# Designing a minibinder against a bacterial universal stress protein

An arginine stood at the end of an exposed strand of the target, a bacterial universal stress protein, lending a positive charge to a largely nonpolar edge. A 93-residue minibinder was modelled against this site. All structures and changes in binding described here were computed, and none was measured.

Target: MRVQYILVPVDFSPDAEQALDDAIALGQVFQARLSLLHVVSLPGFTEVNLSAYSQKLENSARQQMETYQQRVTHAGLPSETQVIHGDPYRSIVQAATDQPVDLIIMGTHGRTGIPHLLIGSVAERVVRLAPCPVLVTRCPKDQAPLQVGGVPS

Starting binder: EEEEEEEEIEYITVKKKGREMILAFNKGNEEQRALALKILNYIAIRFGISDESILKNKAFREALKALAGRAEVEAEVDDDDNIRIRVSRFRRR

Predicted starting complex, target first:
Amino acid sequence: MRVQYILVPVDFSPDAEQALDDAIALGQVFQARLSLLHVVSLPGFTEVNLSAYSQKLENSARQQMETYQQRVTHAGLPSETQVIHGDPYRSIVQAATDQPVDLIIMGTHGRTGIPHLLIGSVAERVVRLAPCPVLVTRCPKDQAPLQVGGVPS
Amino acid sequence: EEEEEEEEIEYITVKKKGREMILAFNKGNEEQRALALKILNYIAIRFGISDESILKNKAFREALKALAGRAEVEAEVDDDDNIRIRVSRFRRR
């Protein structure tokens, strides 16, 4: 019973969706609580309606976090959510340091150059600095070239 | 096979058909090694991996030895929310 608290940084990408699924499955195995964290990171050099843009980002994040939290609740796990502003990797490491986090589960944002062992820059820094194990998930990229026909079903 | 130099962080990559998961943990920490074994078992079940490359990994073998201590670790998944951990050599057919 060592894993009781799982931190799940999310950016609402396909990789984050997969990380949430894995966190739910592992949380059920460990009977752990999930802490969902989203970090709003503003661009540093664009000044186009920053106030309205920031509000839109935050409102969208809150709505998506609510949906993610409902999925955790439906899986029977306790959870909490946070939406904060800051640098993603520093905020994630700080959260794992300030709370008794036993495991971080996160996606990589999918910037791939070399297909062998590529981790996104945020995840790479989190792995290096985190005080606990980190599981990084990446969606396959080669599987969707034939999805253009739009067979959604 | 060349484990990262001296460091305390071990990286275990599991790939199958374009899906990739990377587990990073402090290999000098017994509790993190034990957790890593449980996570690897989950990954193996979810991906259906019978993978001797995992068994060749030194950090995984050390974690397995520390956990098993004895002979074997068994785990099975059933449909009553009981999850029993099983470490198996799964051959791809």
């Amino acid at each position: 019973m060592r894993v009781q608290y799982i931190l799940v940084p999310v950016d609402f990408s396909p990789d984050a969706e997969q990380a949430l699924d894995d966190a739910i499955a592992l949380g059920q195995v460990f009977q752990a609580r999930l802490s969902l964290l989203h970090v709003v990171s503003l661009p540093g050099f664009t000044e186009v309606n920053l106030s309205a843009y920031s509000q839109k980002l935050e409102n969208s994040a809150r709505q998506q976090m609510e949906t993610y939290q409902q999925r955790v609740t439906h899986a029977g796990l306790p959870s909490e959510t946070q939406v904060i502003h800051g640098d993603p990797y520093r905020s994630i490491v700080q959260a794992a340091t300030d709370q008794p986090v036993d495991l971080i589960i996160m996606g990589t944002h999918g910037r791939t150059g070399i297909p062998h062992l590529l981790i996104g820059s945020v995840a790479e820094r989190v792995v290096r600095l985190a005080p606990c194990p980190v599981l990084v998930t990446r969606c396959p990229k080669d599987q969707a070239p034939l999805q253009v026909g739009g067979v959604p079903s | 096979e060349e484990e990262e130099e001296e460091e305390e962080i071990e990286y275990i990559t599991v790939k199958k058909k374009g899906r990739e998961m990377i587990l990073a943990f402090n290999k000098g920490n017994e509790e993190q090694r034990a957790l890593a074994l449980k996570i690897l078992n989950y990954i193996a079940i979810r991906f259906g991996i019978s993978d001797e490359s995992i068994l060749k990994n030194k950090a995984f073998r050390e974690a397995l030895k520390a956990l098993a201590g004895r002979a074997e670790v068994e785990a099975e998944v059933d449909d009553d929310d009981n999850i029993r951990i099983r470490v198996s050599r799964f051959r791809r057919r």

That arginine, R138, formed a salt bridge with binder E20. Binder strand 2 paired with the target's strand through backbone hydrogen bonds from E20, I22 and A24, while binder helix 1 covered target L26, F30, L103 and P133. Each candidate carried substitutions in the binder and was compared with the reference, the best design up to that point.

## Candidate 1: I39M

I39, in helix 1, rested against target L103 and L135. The I39M variant was predicted to keep its affinity and was not carried forward. Methionine reached only L103, while binder Y42 moved from target A25 and L26 to V29 and F30. The gains and losses apparently balanced.

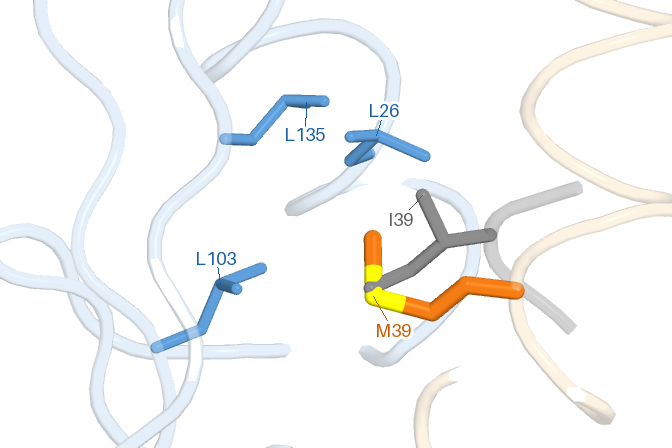
I39M near target L26, L103 and L135, with the old side chain gray, the new one orange and target residues blue. Here and below, any dashes link polar atoms that lie close in one sampled model; the description keeps to bonds found in a majority of the models.

## Candidate 2: E7I, K38L

E7, in strand 1, had no stable contact, and K38, in helix 1, leaned on target F30. Predicted affinity rose, and this variant became the reference. In a shifted pose, I7 grazed target R128, L38 stayed on F30 and binder I9 reached target V127. Leucine plausibly suited an aromatic neighbor better than lysine, though neither substitution was tested alone.

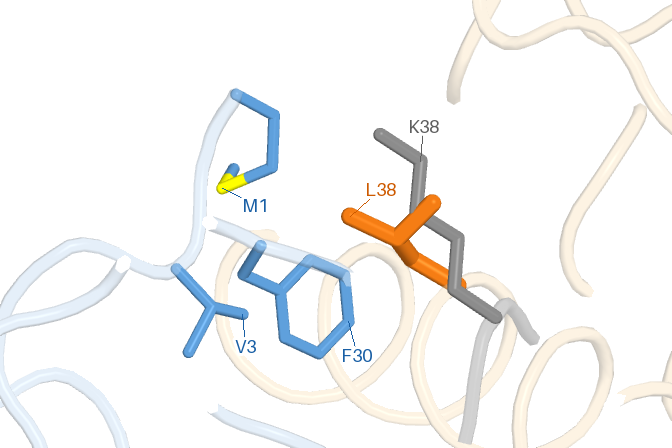
K38L beside target M1, V3 and F30.

## Candidate 3: K15G, G18F

K15, in strand 1, made no lasting contact, and the loop residue G18 brushed target P140. After these substitutions, the binder was predicted to hold on far more loosely than the reference. No reliable pose emerged. Moving a glycine out of the loop and into a strand may have strained the binder's hairpin.

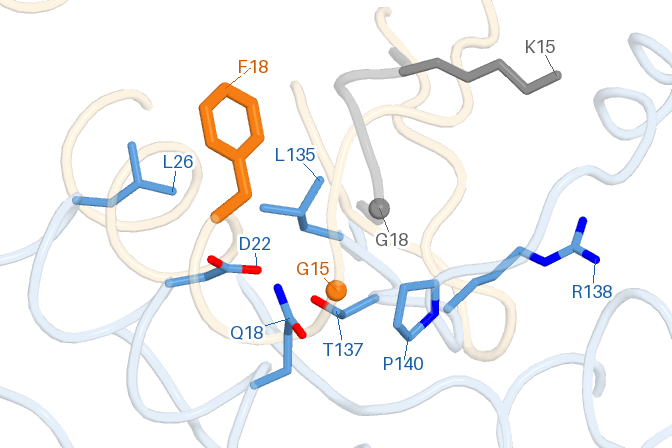
G18F and K15G, overlaid on the earlier pose, near target T137, R138 and P140.

## Candidate 4: E20I, Q32L

E20 held the salt bridge to target R138. Q32, in helix 1, lay against target C132 and P133 and hydrogen-bonded to the backbone of P131. The variant suffered a large predicted loss of affinity and could not be placed with confidence. Neither nonpolar replacement could make its predecessor's polar side-chain interaction, a likely cause.

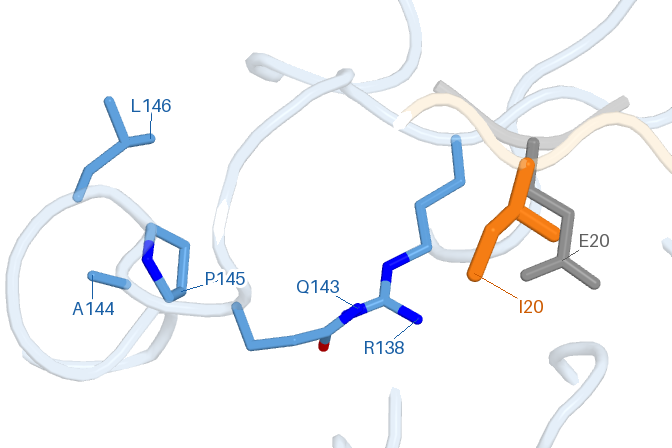
E20I beside target R138.

## Candidate 5: L38V, F47Y

In helix 1, L38 touched target F30, and F47 touched target A25 and L26. Predicted affinity stayed level, so the reference stood. Valine still reached F30, while tyrosine exchanged the nonpolar contacts for a hydrogen bond to target D22, seemingly an even trade.

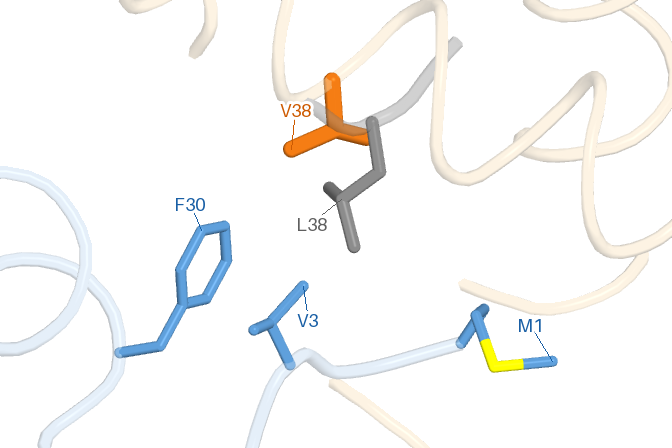
L38V beside target M1, V3 and F30.

## Candidate 6: E20F, F25M, I39K, R46Q

E20 paired with target R138, F25 lay on target P133, I39 met target L103 and P133, and R46 touched target V29. The modelled grip became far weaker, with no dependable pose. Losing the salt bridge and putting lysine into a nonpolar patch were both plausible causes.

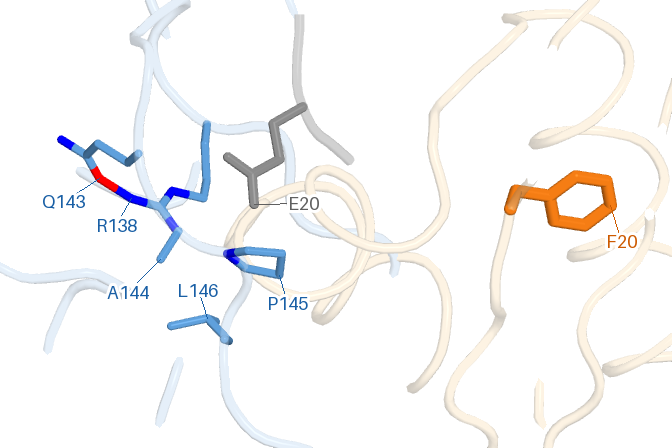
E20F, overlaid on the earlier pose, near target R138.

## Candidate 7: M21H, I39Y

M21, in strand 2, contacted target L135, and I39 contacted target L103 and P133. The variant was predicted to lose much of its affinity, and its placement was uncertain. Tyrosine may have been too bulky where flexible methionine had fitted, or histidine too polar for L135.

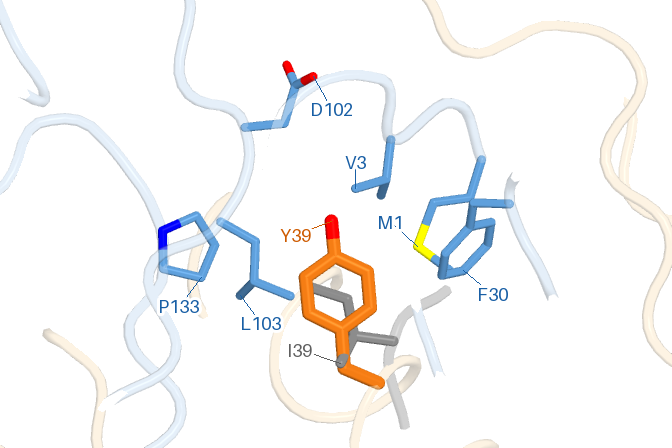
I39Y among target F30, L103 and P133.

## Candidate 8: E20D, Q32I, L38K

E20 bridged to target R138, Q32 met target P131 through P133, and L38 touched target F30. Predicted affinity fell steeply, leaving no trustworthy pose. K38 had been accommodated in the starting design, so suspicion fell more on aspartate's shorter reach and the loss of Q32's amide.

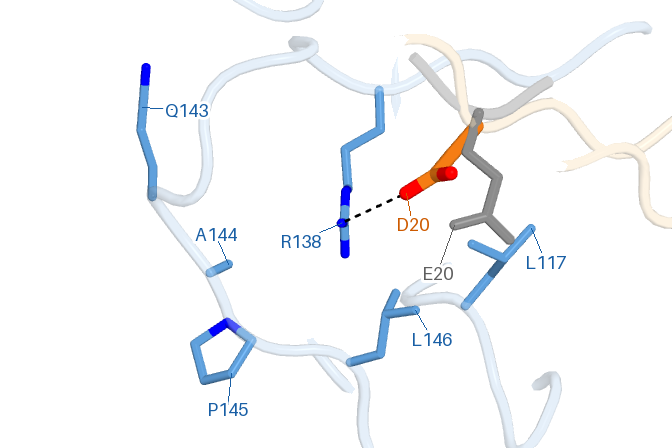
E20D near target L117 and R138.

## Candidate 9: I7V, R19Q, A24E, Y42M

I7 grazed target R128, R19 formed a salt bridge with target D22, and Y42 covered target V29 and F30. A24 sat against target V127, its backbone bonded to target V134. The binder was predicted to hold on far more loosely, and its docking was unresolved. Glutamate in alanine's small nonpolar space seemed the likeliest problem, although it was not isolated.

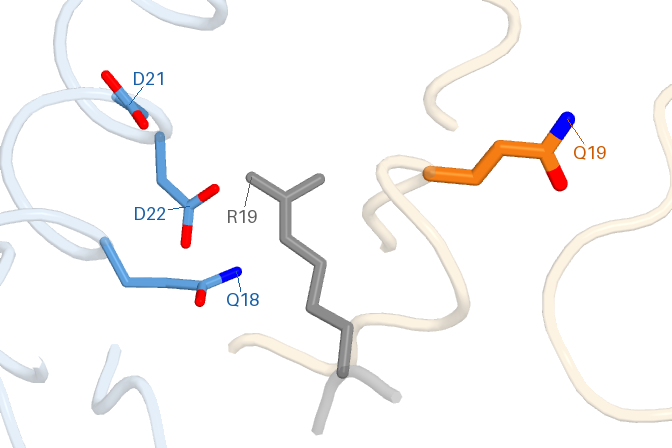
R19Q, overlaid on the earlier pose, near target Q18, D21 and D22.

## Candidate 10: R92Y

R92, in strand 4, had no persistent target contact. The R92Y variant gained predicted affinity and became the reference. The pose shifted, with tyrosine lying against target E124 and R128 and hydrogen-bonding to E124. This single substitution earned the credit, probably because the ring covered the aliphatic stems of charged residues while offering a polar tip.

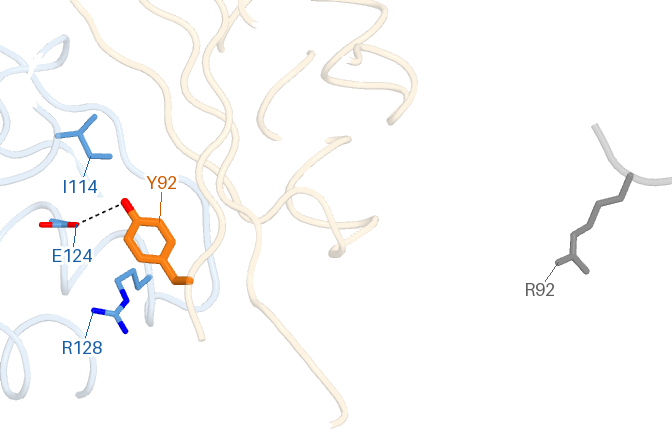
R92Y near target I114, E124 and R128, with the old binder overlaid on the new pose.

## Candidate 11: M21I, A24T, Q32D, Y92R

M21 touched target D22 and L135, A24 target V127, Q32 target C132 and P133, and Y92 target E124 and R128. Computed affinity dropped sharply, and no convincing pose remained. Beyond undoing the tyrosine's gain, the substitutions may have crowded the paired strands and set a charge against a nonpolar loop.

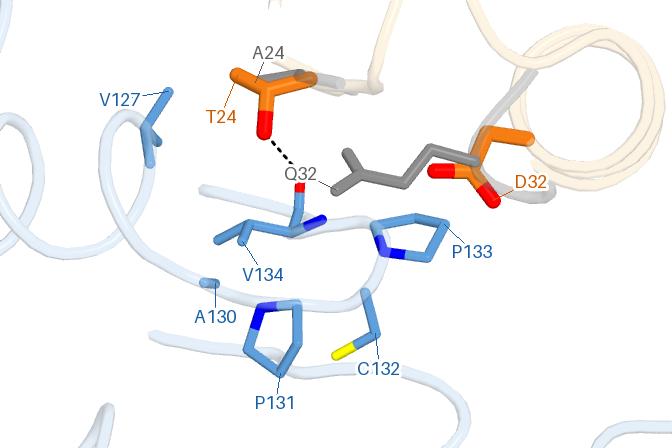
A24T and Q32D near target V127, C132, P133 and V134.

## Candidate 12: Y42Q, D79E

Y42 spanned target L26, V29 and F30, whereas D79, in strand 3, had no regular partner. The binder was predicted to hold on about as tightly as the reference, which was retained. In a shifted pose, Q42 kept V29 and F30, binder I43 took over L26, and Y92 lost target R128. E79 gained no contact. An aromatic ring at position 42 appeared dispensable.

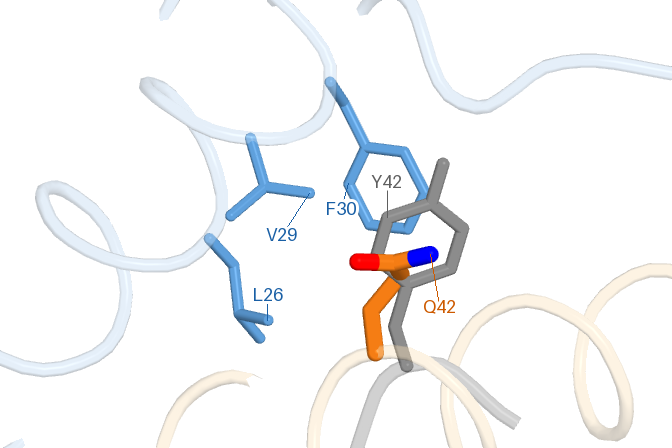
Y42Q against target L26, V29 and F30.

## Candidate 13: I7E, K15E, Q32R

I7 skimmed target R128, K15 had no steady partner, and Q32 lay on target C132 and P133. The variant lost a great deal of predicted affinity and lacked a credible pose. Arginine may have fitted poorly against that loop, though the added acids on strand 1 could also have contributed.

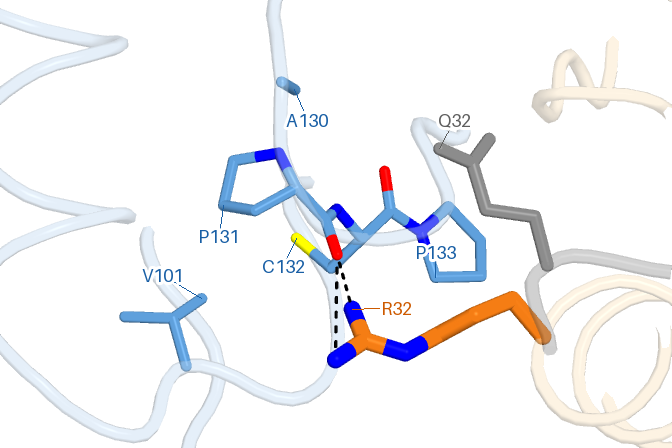
Q32R beside target P131, C132 and P133.

## Candidate 14: I22Y, L23E, L38V, E76D

I22 touched target L117 and bonded to the backbone of target V136. L23 lightly touched target P133 through L135, L38 grazed target M1, R2 and F30, and E76 had no stable contact. Predicted affinity fell far below the reference, with no reliable docking. Since V38 had been tolerated earlier, added bulk and charge in strand 2 were the stronger suspects.

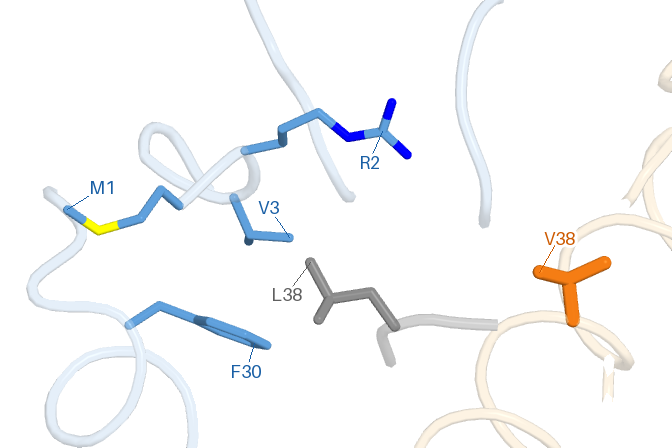
L38V, overlaid on the earlier pose, near target M1, R2, V3 and F30.

## Candidate 15: Y42Q, N82G

Y42 again started on target L26, V29 and F30, and N82, in strand 4, had no lasting contact. The binder was predicted to hold on more tightly and became the reference. Q42 retained V29 and F30, and G82 gained no partner. The contacts did not explain the gain, but Y42Q had been neutral alongside D79E, so glycine may have helped through the binder's own fold.

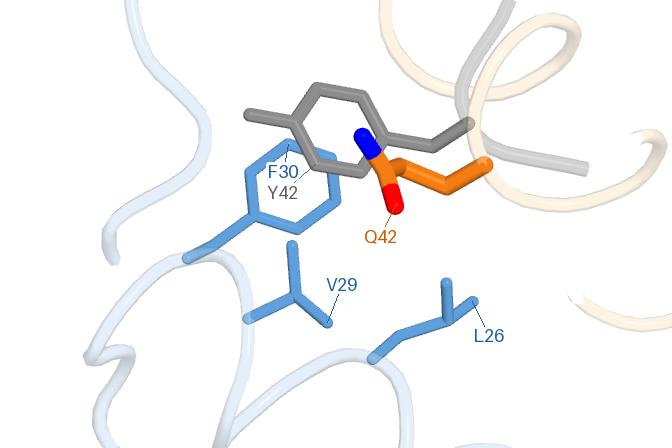
Y42Q beside target L26, V29 and F30.

## Candidate 16: E3S, L55A, R70K, F90E

Of these residues, only F90, in strand 4, steadily touched the target, at I114. The variant gained predicted affinity and replaced the reference. None of the new residues made a stable contact, and Y92 lost its hydrogen bond to target E124, so the contacts left the improvement unexplained.

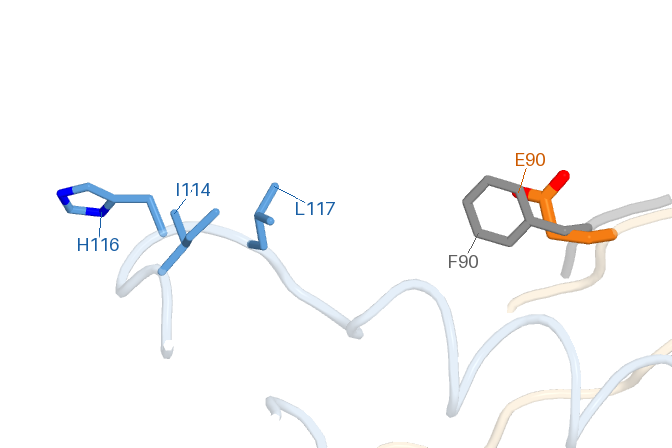
F90E near target I114, H116 and L117.

## Candidate 17: M21Q, A24E, Q42E

M21 contacted target D22 and L135, A24 target V127, and Q42 target L26, V29 and F30. Expected affinity plunged, and the complex could not be modelled confidently. Placing two acids against nonpolar surfaces probably imposed a heavy desolvation cost.

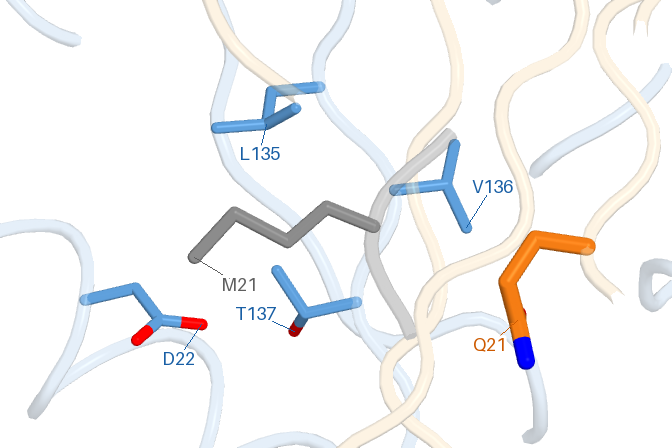
M21Q, overlaid on the earlier pose, near target D22 and L135.

## Candidate 18: R19T, D78I, S88I

R19 formed a salt bridge with target D22, while D78 and S88 had no consistent contacts. The binder was predicted to hold on more tightly, and all three substitutions were kept. T19 and I78 had no steady partners, but I88, in strand 4, settled against target H116 and L117, and binder Y11 reached target I119. The added nonpolar contact plausibly outweighed the lost salt bridge.

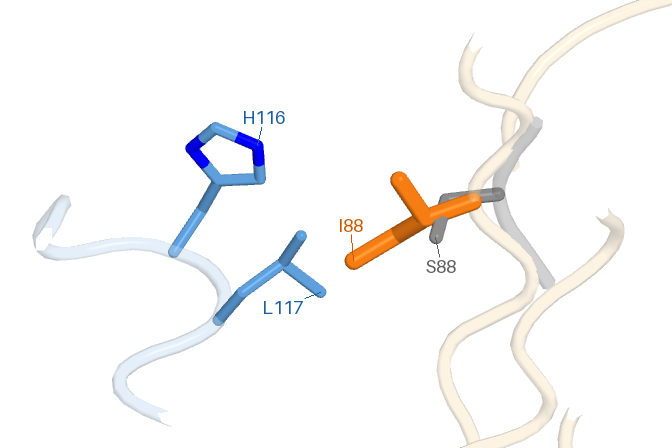
S88I beside target H116 and L117.

## The final design

Candidate 18 was the best overall, with a confidently modelled interface and far better predicted binding than the start. It carried E3S, E7I, R19T, K38L, Y42Q, L55A, R70K, D78I, N82G, S88I, F90E and R92Y. In this complex, binder R86 and E90 hydrogen-bonded to target H116, and Y92 again bonded to target E124.

Final binder: EESEEEIEIEYITVKKKGTEMILAFNKGNEEQRALALLILNQIAIRFGISDESIAKNKAFREALKALAGKAEVEAEVIDDDGIRIRVIRERYR

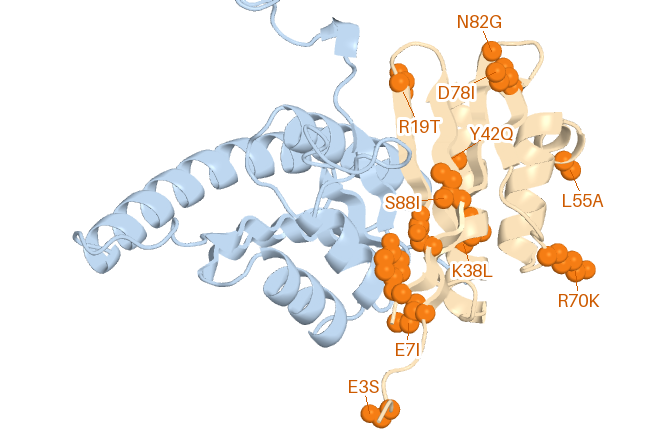
The final complex, with the target pale blue, the binder pale orange and side chains that differ from the start as orange spheres.

## What the target wanted

The predictions favored a binder strand paired with target V134 and V136, with glutamate at binder position 20 for target R138, nonpolar residues at 21 to 23, and alanine at 24 against target V127. Binder F25 and Q32 covered target P133. In helix 1, aliphatic side chains at 35, 38 and 39 suited the patch around target M1, F30 and L103, while position 42 accepted tyrosine or glutamine. On strand 4, the models favored tyrosine at 92 for target E124 and R128 and, less certainly, isoleucine at 88 for target H116 and L117.

The predictions argued against charge or bulk at binder positions 22 to 24 and 39, and against replacing G18, E20, M21 or Q32. Those warnings all came from combined substitutions, so the blame on any single position remained an inference.